# Mutating a minibinder against a Chitinophaga ginsengisoli enzyme

The surface this binder covers is mostly strands and loops, with exposed aromatic side chains among polar and charged ones. It belongs to an acetyltransferase-like enzyme of the isoleucine patch superfamily from Chitinophaga ginsengisoli, shown here as what may be a single domain. All structures are modelled, and every effect on binding is a prediction rather than a measurement.

Target sequence: MVANTKRAMEITDRINRLTFNDADEIRALFSELICKSVDKNFLLLPPFYTAGGDEIRVGRNVFINQNCTLYDLGGLDIGDDVMIGPNVSIITTGHPLDPSPRRAVTIGRPIVIEKNVWIAASTTIIGGDDRSKLSCSYRRCGHQGRSRECACWWKSRACYS

Starting binder: SDELQERVRNLADMLREMYQDVMDELDEDGGDNEEEAKEVEREYRIMMRTLEAMAESAGLDLN

Co-folded model of the target and the binder:
Amino acid sequence: MVANTKRAMEITDRINRLTFNDADEIRALFSELICKSVDKNFLLLPPFYTAGGDEIRVGRNVFINQNCTLYDLGGLDIGDDVMIGPNVSIITTGHPLDPSPRRAVTIGRPIVIEKNVWIAASTTIIGGDDRSKLSCSYRRCGHQGRSRECACWWKSRACYS
Amino acid sequence: SDELQERVRNLADMLREMYQDVMDELDEDGGDNEEEAKEVEREYRIMMRTLEAMAESAGLDLN
Repeated sequence: MVANTKRAMEITDRINRLTFNDADEIRALFSELICKSVDKNFLLLPPFYTAGGDEIRVGRNVFINQNCTLYDLGGLDIGDDVMIGPNVSIITTGHPLDPSPRRAVTIGRPIVIEKNVWIAASTTIIGGDDRSKLSCSYRRCGHQGRSRECACWWKSRACYS
Repeated sequence: SDELQERVRNLADMLREMYQDVMDELDEDGGDNEEEAKEVEREYRIMMRTLEAMAESAGLDLN
């Protein structure tokens, strides 16, 4: 865990010295950070911060605006065509049930940002056992679901039509 | 740079489509969504301003 955190800090330090004009280099560094291939249309504006990076998955055509912090220890799936506004924090790590050695008792529930979600500026998303804690300014995904099951900002129905 | 401009243009198109779809749905829900519509418009302007800055002349520093 500490070694992976140091790796991630070194890679994000390199990302954070670049600008949007270096988009291809940023995409390559982000692919290195998450240990997975990244779509050619991926676009990220520095600065960017993460805990490890290797638990992040990104779909096609994802845009991440500046000053976002994605702490991925519980797993973070970002769907196709997601747009993330500036200054967004997504924190996936749940509280351990047992305070013993950290790696033995991490209870992670991944946060899934469904495809075609638009996350507003300065949103904070904290992982738990229920994705309905995602703040939705437009309750469209909760409209069929004006139930308590809305888990996203400005969701897919709008993008599908 | 031509590839970057194309990517930014595609993002702007996607943002415009998302914005219109959200606003259309707010109108369909009976029109009692004025505060949310203002919030959506504000977030659209924030993101579009960023994309416009990226689309302008070379070397804009976003920080």

The 63-residue binder meets the target with two helices. Each variant mutates the running best, initially the starting binder, and is compared with it.

## 1. R7->K

Problem: Classify the R7->K variant as affinity-enhancing, affinity-reducing or neutral in the model.

Solution: Predicted neutral, so the starting binder stays. In helix 1, lysine keeps arginine's salt bridge to target D24 and its proximity to the like-charged target R27. The binder shifts, and K7 gains contact with target A23 and hydrogen bonds to the backbone of target K40 and F42, without evident benefit.

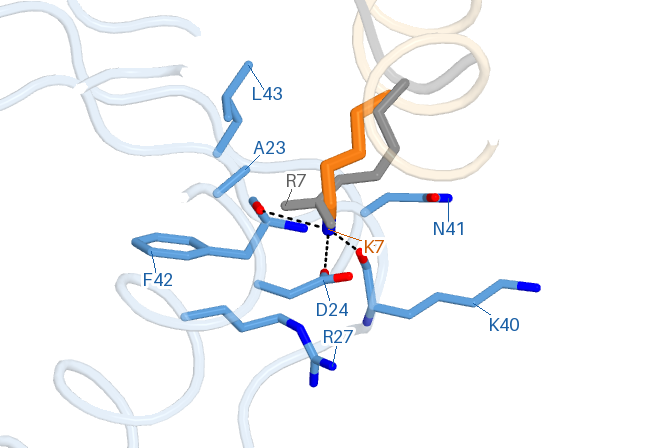
R7->K near target D24, R27, K40 and F42, with the old side chain gray, the new one orange and target residues blue. Only one of the repeated predictions is pictured each time, with dashes for its possible hydrogen bonds; the text counts only contacts that most of the models share.

## 2. L26->K/Y44->W

Problem: If the binder carried L26->K/Y44->W, would its predicted binding get stronger?

Solution: No, it is predicted to weaken. Position 26 in helix 1 loses its contact with target Y138, while W44 in helix 2 rests on target W118, which tyrosine only grazed. The binder repositions, parting binder L15, M18 and V22 from target W118, N116 and W154, respectively. That lost packing may outweigh the gains.

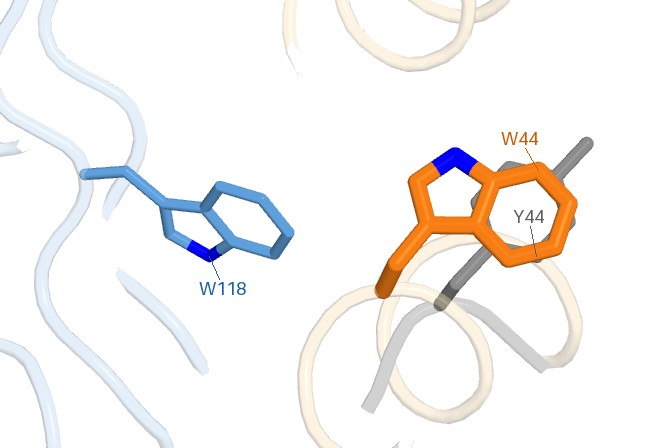
Y44->W beside target W118.

## 3. L62->V/N63->V

Problem: Determine whether L62->V/N63->V is expected to retain, exceed or fall short of the running best's binding.

Solution: It is expected to retain it, and is not adopted. Both positions lie in the binder's terminal loop and make no lasting target contact before or after.

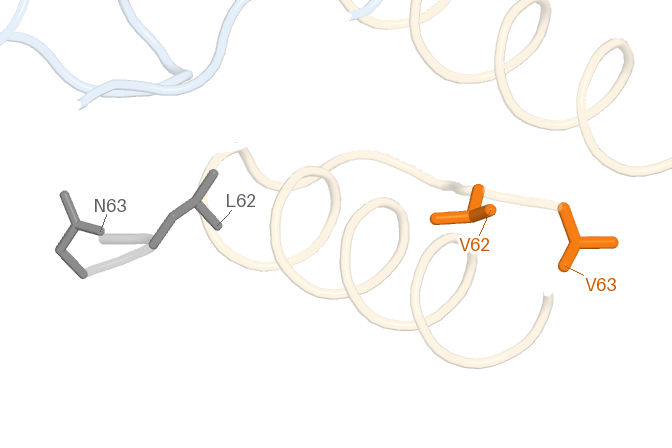
L62->V/N63->V, with the old binder overlaid on the new pose and no target residue near enough to draw.

## 4. M47->N/L62->T

Problem: How should M47->N/L62->T rank against the running best in predicted binding?

Solution: Below it. Binder M47, in helix 2, lies against target F63, M83 and W118; asparagine trades this greasy contact for a hydrogen bond to target N65. Binder position 62 remains away from the target, making the lost methionine the likelier cause.

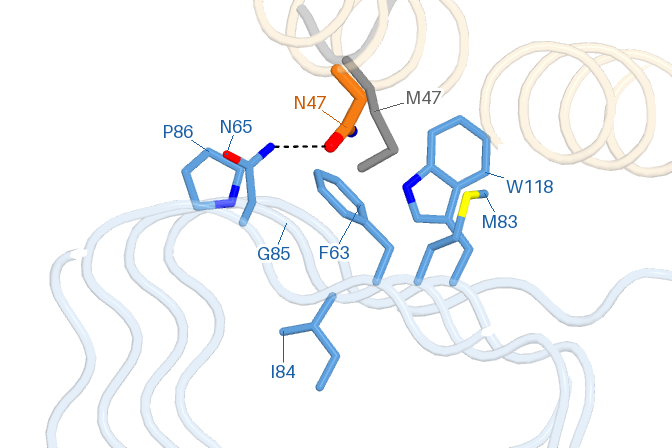
M47->N among target F63, N65, M83 and W118.

## 5. E3->Q/L51->F

Problem: Pick the word for the predicted binding of E3->Q/L51->F: stronger or weaker?

Solution: Stronger in the model, and this becomes the running best. Glutamine removes a negative charge from helix 1 near target D24. In helix 2, F51 reaches target F63, whereas leucine had no stable partner. The binder also shifts. Reduced repulsion and aromatic packing could both help, but their effects cannot be separated.

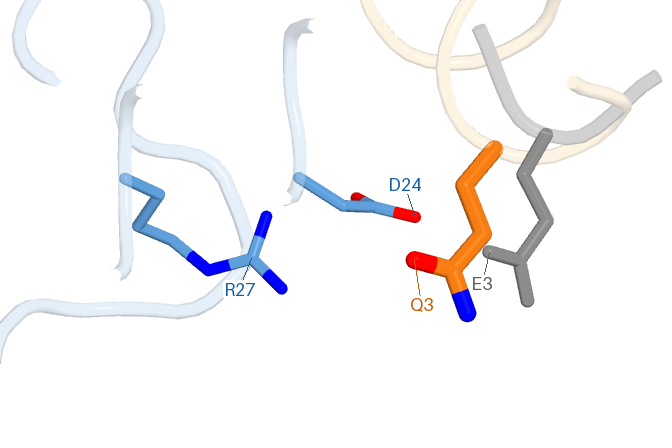
E3->Q near target D24 and R27.

## 6. E36->F/E43->Y

Problem: Classify E36->F/E43->Y as affinity-enhancing, affinity-reducing or neutral in the model.

Solution: Predicted affinity-reducing. Both glutamates sit in helix 2. F36 gives up a salt bridge to target R140 for contact with target Y138. Y43 stays against target W118 and A120 but loses the hydrogen bond to the target's A121 backbone. The rings apparently cannot make up for these polar interactions.

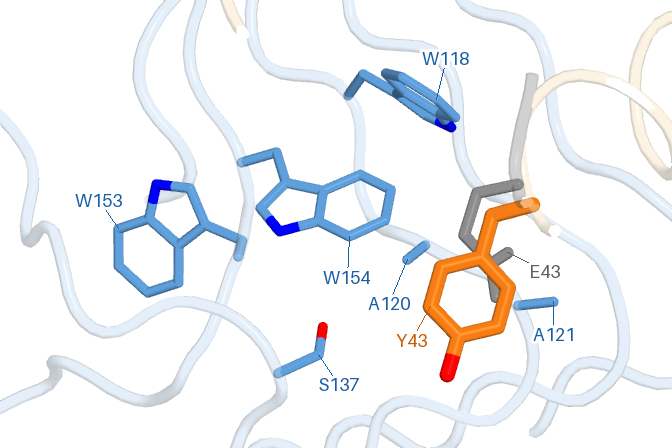
E43->Y near target W118, A120 and A121.

## 7. E39->A/S57->F

Problem: If the binder carried E39->A/S57->F, would its predicted binding get stronger?

Solution: No, predicted binding stays about the same, and the running best stands. In helix 2, E39 only brushes target W153 and K155, so alanine loses little. F57 touches target F20, as serine already does.

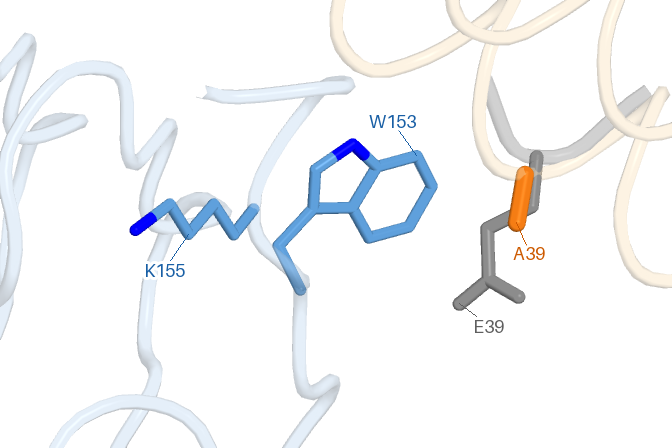
E39->A near target W153 and K155.

## 8. E25->L/M54->G

Problem: Determine whether E25->L/M54->G is expected to retain, exceed or fall short of the running best's binding.

Solution: It is expected to fall short. Binder position 25 has no persistent contact with either side chain here. M54, in helix 2, nestles among target F20, L43 and L45, whereas glycine scarcely reaches F20, and binder S57 loses F20 too. Emptying this hydrophobic site is the probable cost; glycine may also loosen the helix.

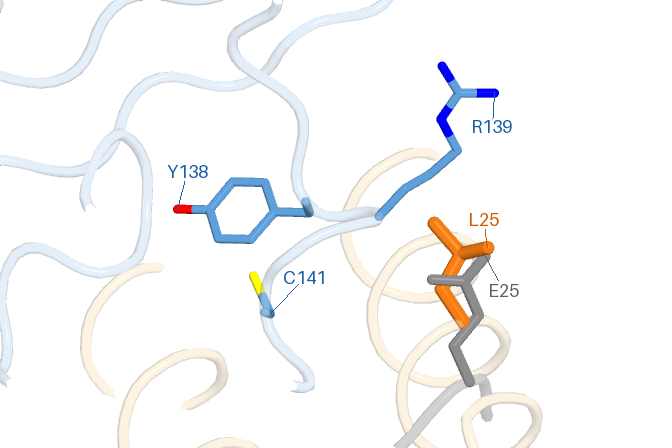
E25->L near target Y138, R139 and C141.

## 9. E36->W/M54->A

Problem: How should E36->W/M54->A rank against the running best in predicted binding?

Solution: Below it. Binder W36 meets target W153 but forfeits the salt bridge to target R140. Binder A54 keeps target F20 but is too short for L43 and L45. Alanine favors helices, so this result and the glycine one suggest that position 54 needs bulk, though the change at 36 may also contribute.

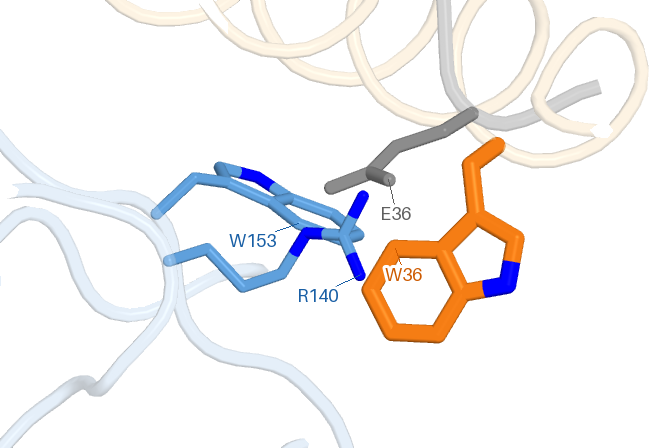
E36->W near target R140 and W153.

## 10. L11->F/D21->E

Problem: Pick the word for the predicted binding of L11->F/D21->E: stronger or weaker?

Solution: Stronger in the model, making this the running best. In helix 1, L11 contacts target L43, F63 and M83. With the binder shifted, the broader F11 spans target N41, L43, N61, V62 and F63. Binder E21 hydrogen-bonds to target S156, where the shorter aspartate had no regular partner, and binder N10 bonds to target N61. Either mutation could be responsible.

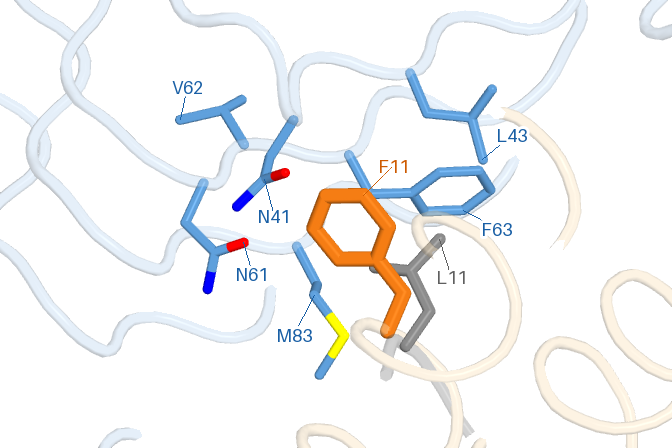
L11->F among target N41, L43, N61, V62 and F63.

## 11. E39->A

Problem: Classify E39->A as affinity-enhancing, affinity-reducing or neutral in the model.

Solution: Predicted neutral, and not carried forward. Binder E39 now forms a salt bridge with target R139 and leans on target W154. Alanine keeps only a faint touch on W154, while binder M14 and E17 pick up target Y160. The bridge seems dispensable, or else is offset by the new contacts.

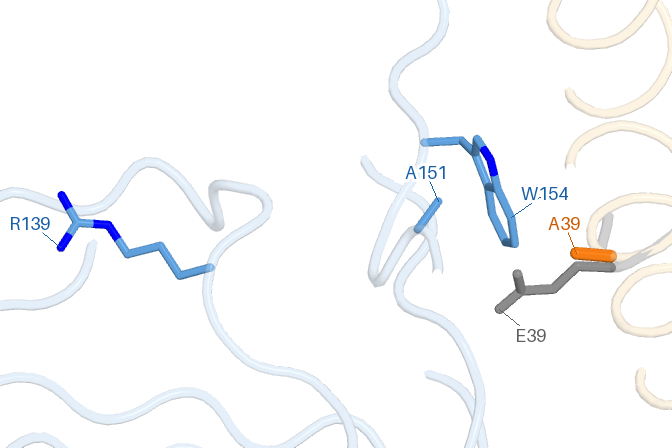
E39->A near target R139 and W154.

## 12. R7->S

Problem: If the binder carried R7->S, would its predicted binding get stronger?

Solution: Yes, it is predicted to get stronger, and this becomes the running best. Serine surrenders arginine's salt bridge to target D24 and its bonds to the target's K40 and F42 backbone, and binder E25 loses its bridge to target R157. Instead, binder S7 hydrogen-bonds to the target's N41 backbone, and binder Q3 to that of K40. Unlike lysine, serine removes the positive charge near target R27, which may explain the gain.

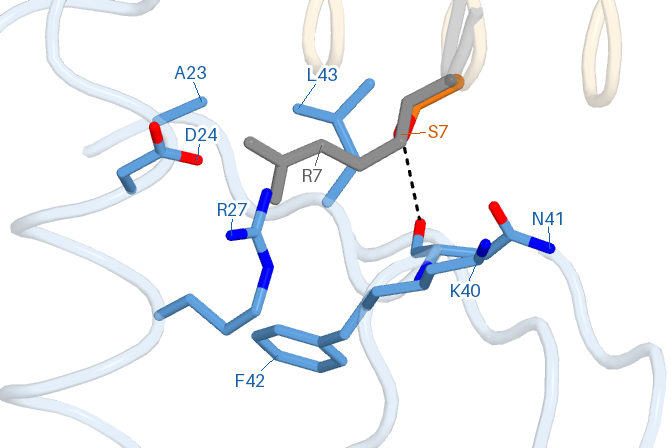
R7->S near target D24, R27, K40 and N41.

## 13. E43->T/F51->W

Problem: Determine whether E43->T/F51->W is expected to retain, exceed or fall short of the running best's binding.

Solution: It is expected to fall far short. Binder T43 still touches target W118, A120 and W154 but loses the backbone bond to target A121. Binder W51 keeps target F63 and adds M83. The missing bond, threonine's poor fit in helices or crowding by tryptophan might contribute, but the contacts do not explain so large a drop.

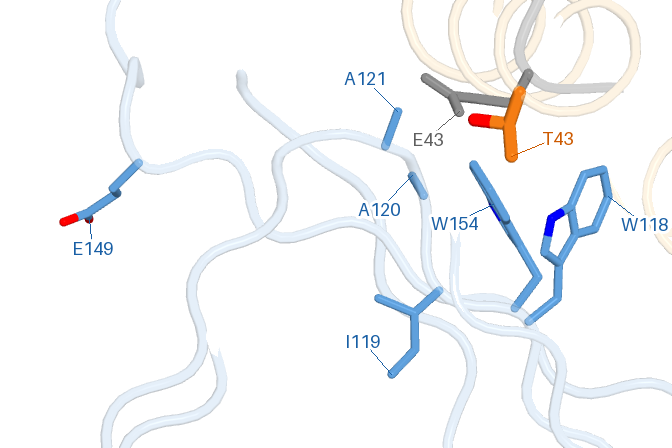
E43->T near target W118, A120, A121 and W154.

## 14. M18->F/E43->M

Problem: How should M18->F/E43->M rank against the running best in predicted binding?

Solution: Below it. In helix 1, F18 keeps target W118 and exchanges target N116 for C150. Binder M43 loses target W154 and the A121 bond, and binder V40 leaves target W118. Methionine has glutamate's reach without its oxygens, which suggests that length is not enough, though F18 may share the blame.

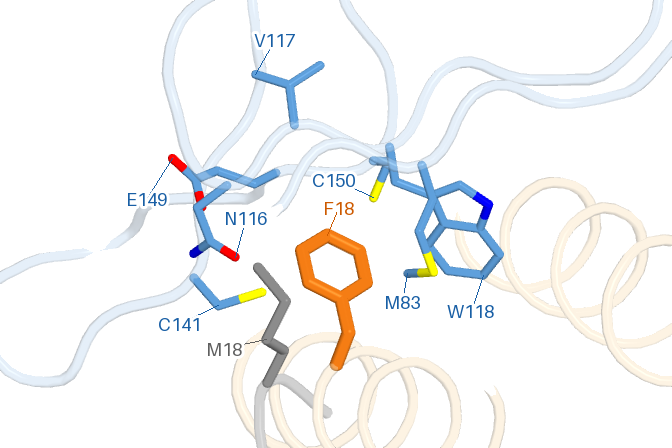
M18->F near target N116, W118 and C150.

## 15. Q3->W/E43->F

Problem: Pick the word for the predicted binding of Q3->W/E43->F: stronger or weaker?

Solution: Weaker in the model. Binder W3 spreads over target A23, D24, R27 and L43 but drops the backbone bond to target K40. Binder F43 lies along target W118, I119 and A120 without bonding to A121, and binder N10 loses its bond to target N61. The added bulk seems a poor exchange for these hydrogen bonds.

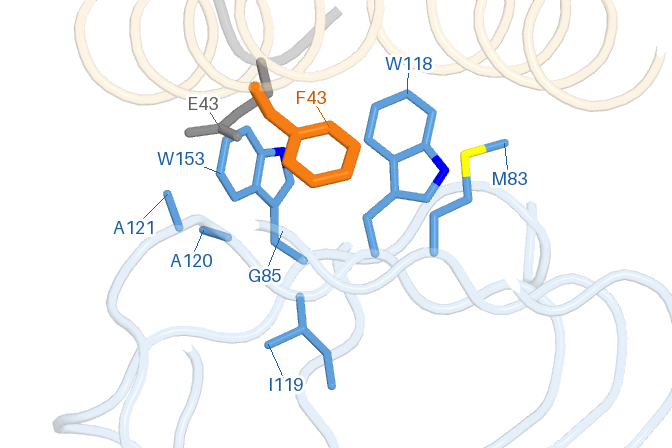
E43->F near target W118, I119, A120 and A121.

## 16. E25->D/V40->Y

Problem: Classify E25->D/V40->Y as affinity-enhancing, affinity-reducing or neutral in the model.

Solution: Predicted affinity-reducing. Binder D25 gains contact with target R140, where glutamate had no lasting partner. V40, in helix 2, fits against target W118 and W154, while tyrosine only skims target W118 and R140. The ring is plausibly too large for valine's place.

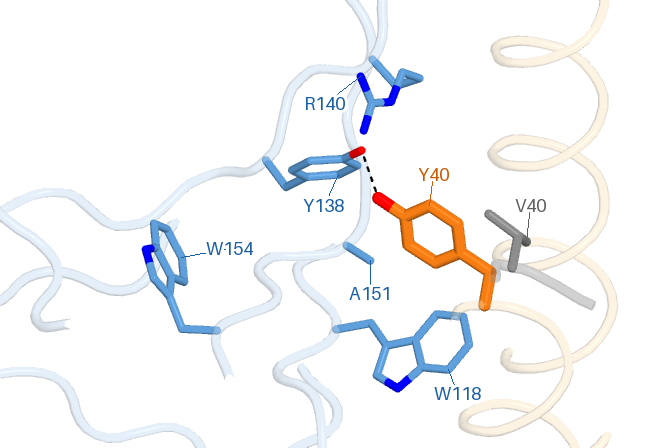
V40->Y near target W118, R140 and W154.

## 17. V22->I

Problem: If the binder carried V22->I, would its predicted binding get stronger?

Solution: No, predicted binding stays about the same, and valine remains. In helix 1, isoleucine preserves the contact with target W154 and extends to W118 and Y138. The site seems to accept either branched hydrophobic side chain.

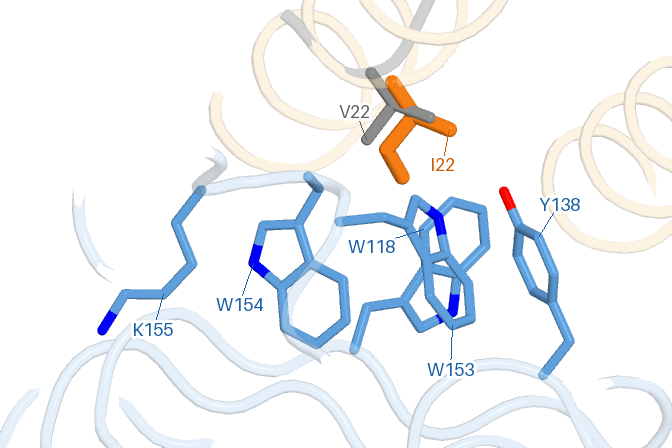
V22->I near target W118, Y138 and W154.

## 18. N10->L

Problem: Determine whether N10->L is expected to retain, exceed or fall short of the running best's binding.

Solution: It is expected to retain it, and is not adopted. In helix 1, leucine replaces a hydrogen bond to target N61 with packing against target N41 and N61, while binder S7 loses its backbone bond. The gains and losses may cancel.

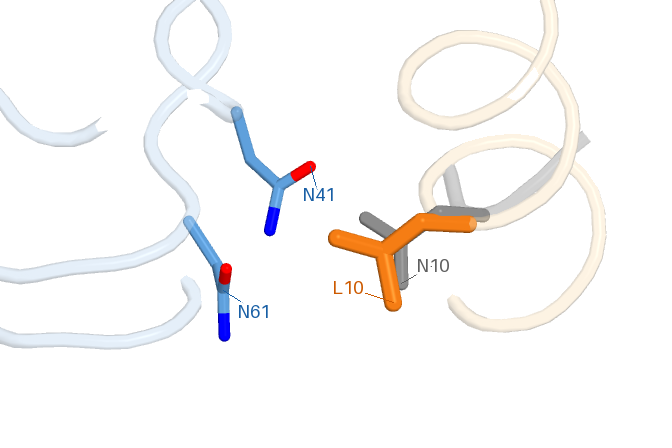
N10->L beside target N41 and N61.

## 19. L4->M/Y44->K

Problem: How should L4->M/Y44->K rank against the running best in predicted binding?

Solution: Level with it, so the running best stands. Binder M4 settles against target F20 and A23, and binder K44 against target W118, firming up marginal contacts. Binder S7 and T50 gain hydrogen bonds to target R27 and N65, but the S7 and N10 bonds to target N41 and N61 disappear, perhaps balancing the gains.

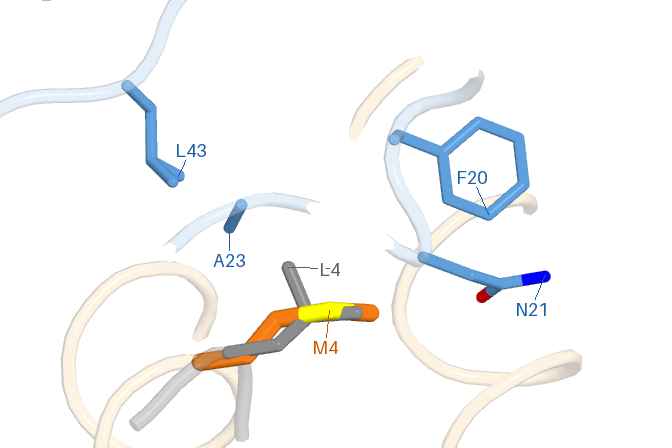
L4->M near target F20, N21, A23 and L43.

## What this target wants from a binder

The best design is variant 12, carrying E3->Q/R7->S/L11->F/D21->E/L51->F. It is predicted to bind far better than the starting binder, and its interface is modelled with confidence.

Final binder: SDQLQESVRNFADMLREMYQEVMDELDEDGGDNEEEAKEVEREYRIMMRTFEAMAESAGLDLN

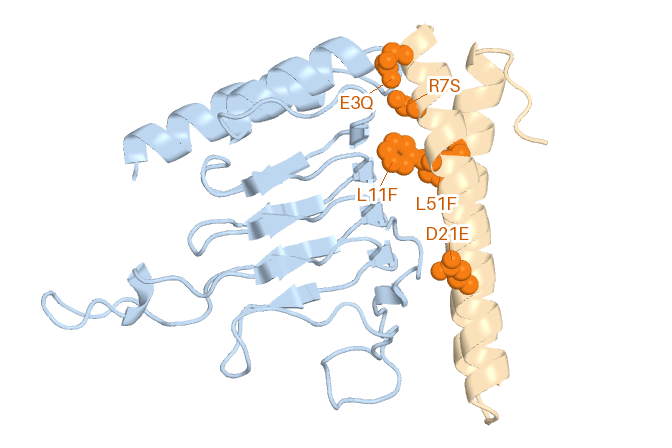
The final complex, with the target pale blue, the binder pale orange and side chains that differ from the start as orange spheres.

The predictions favor a continuous hydrophobic face. Binder F11, M47 and F51 gather around target F63, and binder M54 covers target F20, L43 and L45. Binder L15 and M18 meet target W118, while compact, branched side chains at 22 and 40 suit target W154. The phenylalanines each arrived with another mutation, so their individual value is uncertain.

Among polar positions, the predictions favor a small, uncharged serine at binder position 7, the only improvement isolated by a single mutation. They also favor neutral glutamine at 3 and glutamate at 21, 36 and 43. Every replacement of binder E43 loses the bond to the target's A121 backbone and lowers predicted binding, although always alongside a second mutation.

The models argue against like charges near target D24 and R27, a short polar residue at binder position 47, a tiny one at 54, and aromatic rings at 36, 40 or 43. Binder positions 10, 39, 57, 62 and 63 appear more tolerant, and extra contact alone does not reliably improve predicted binding.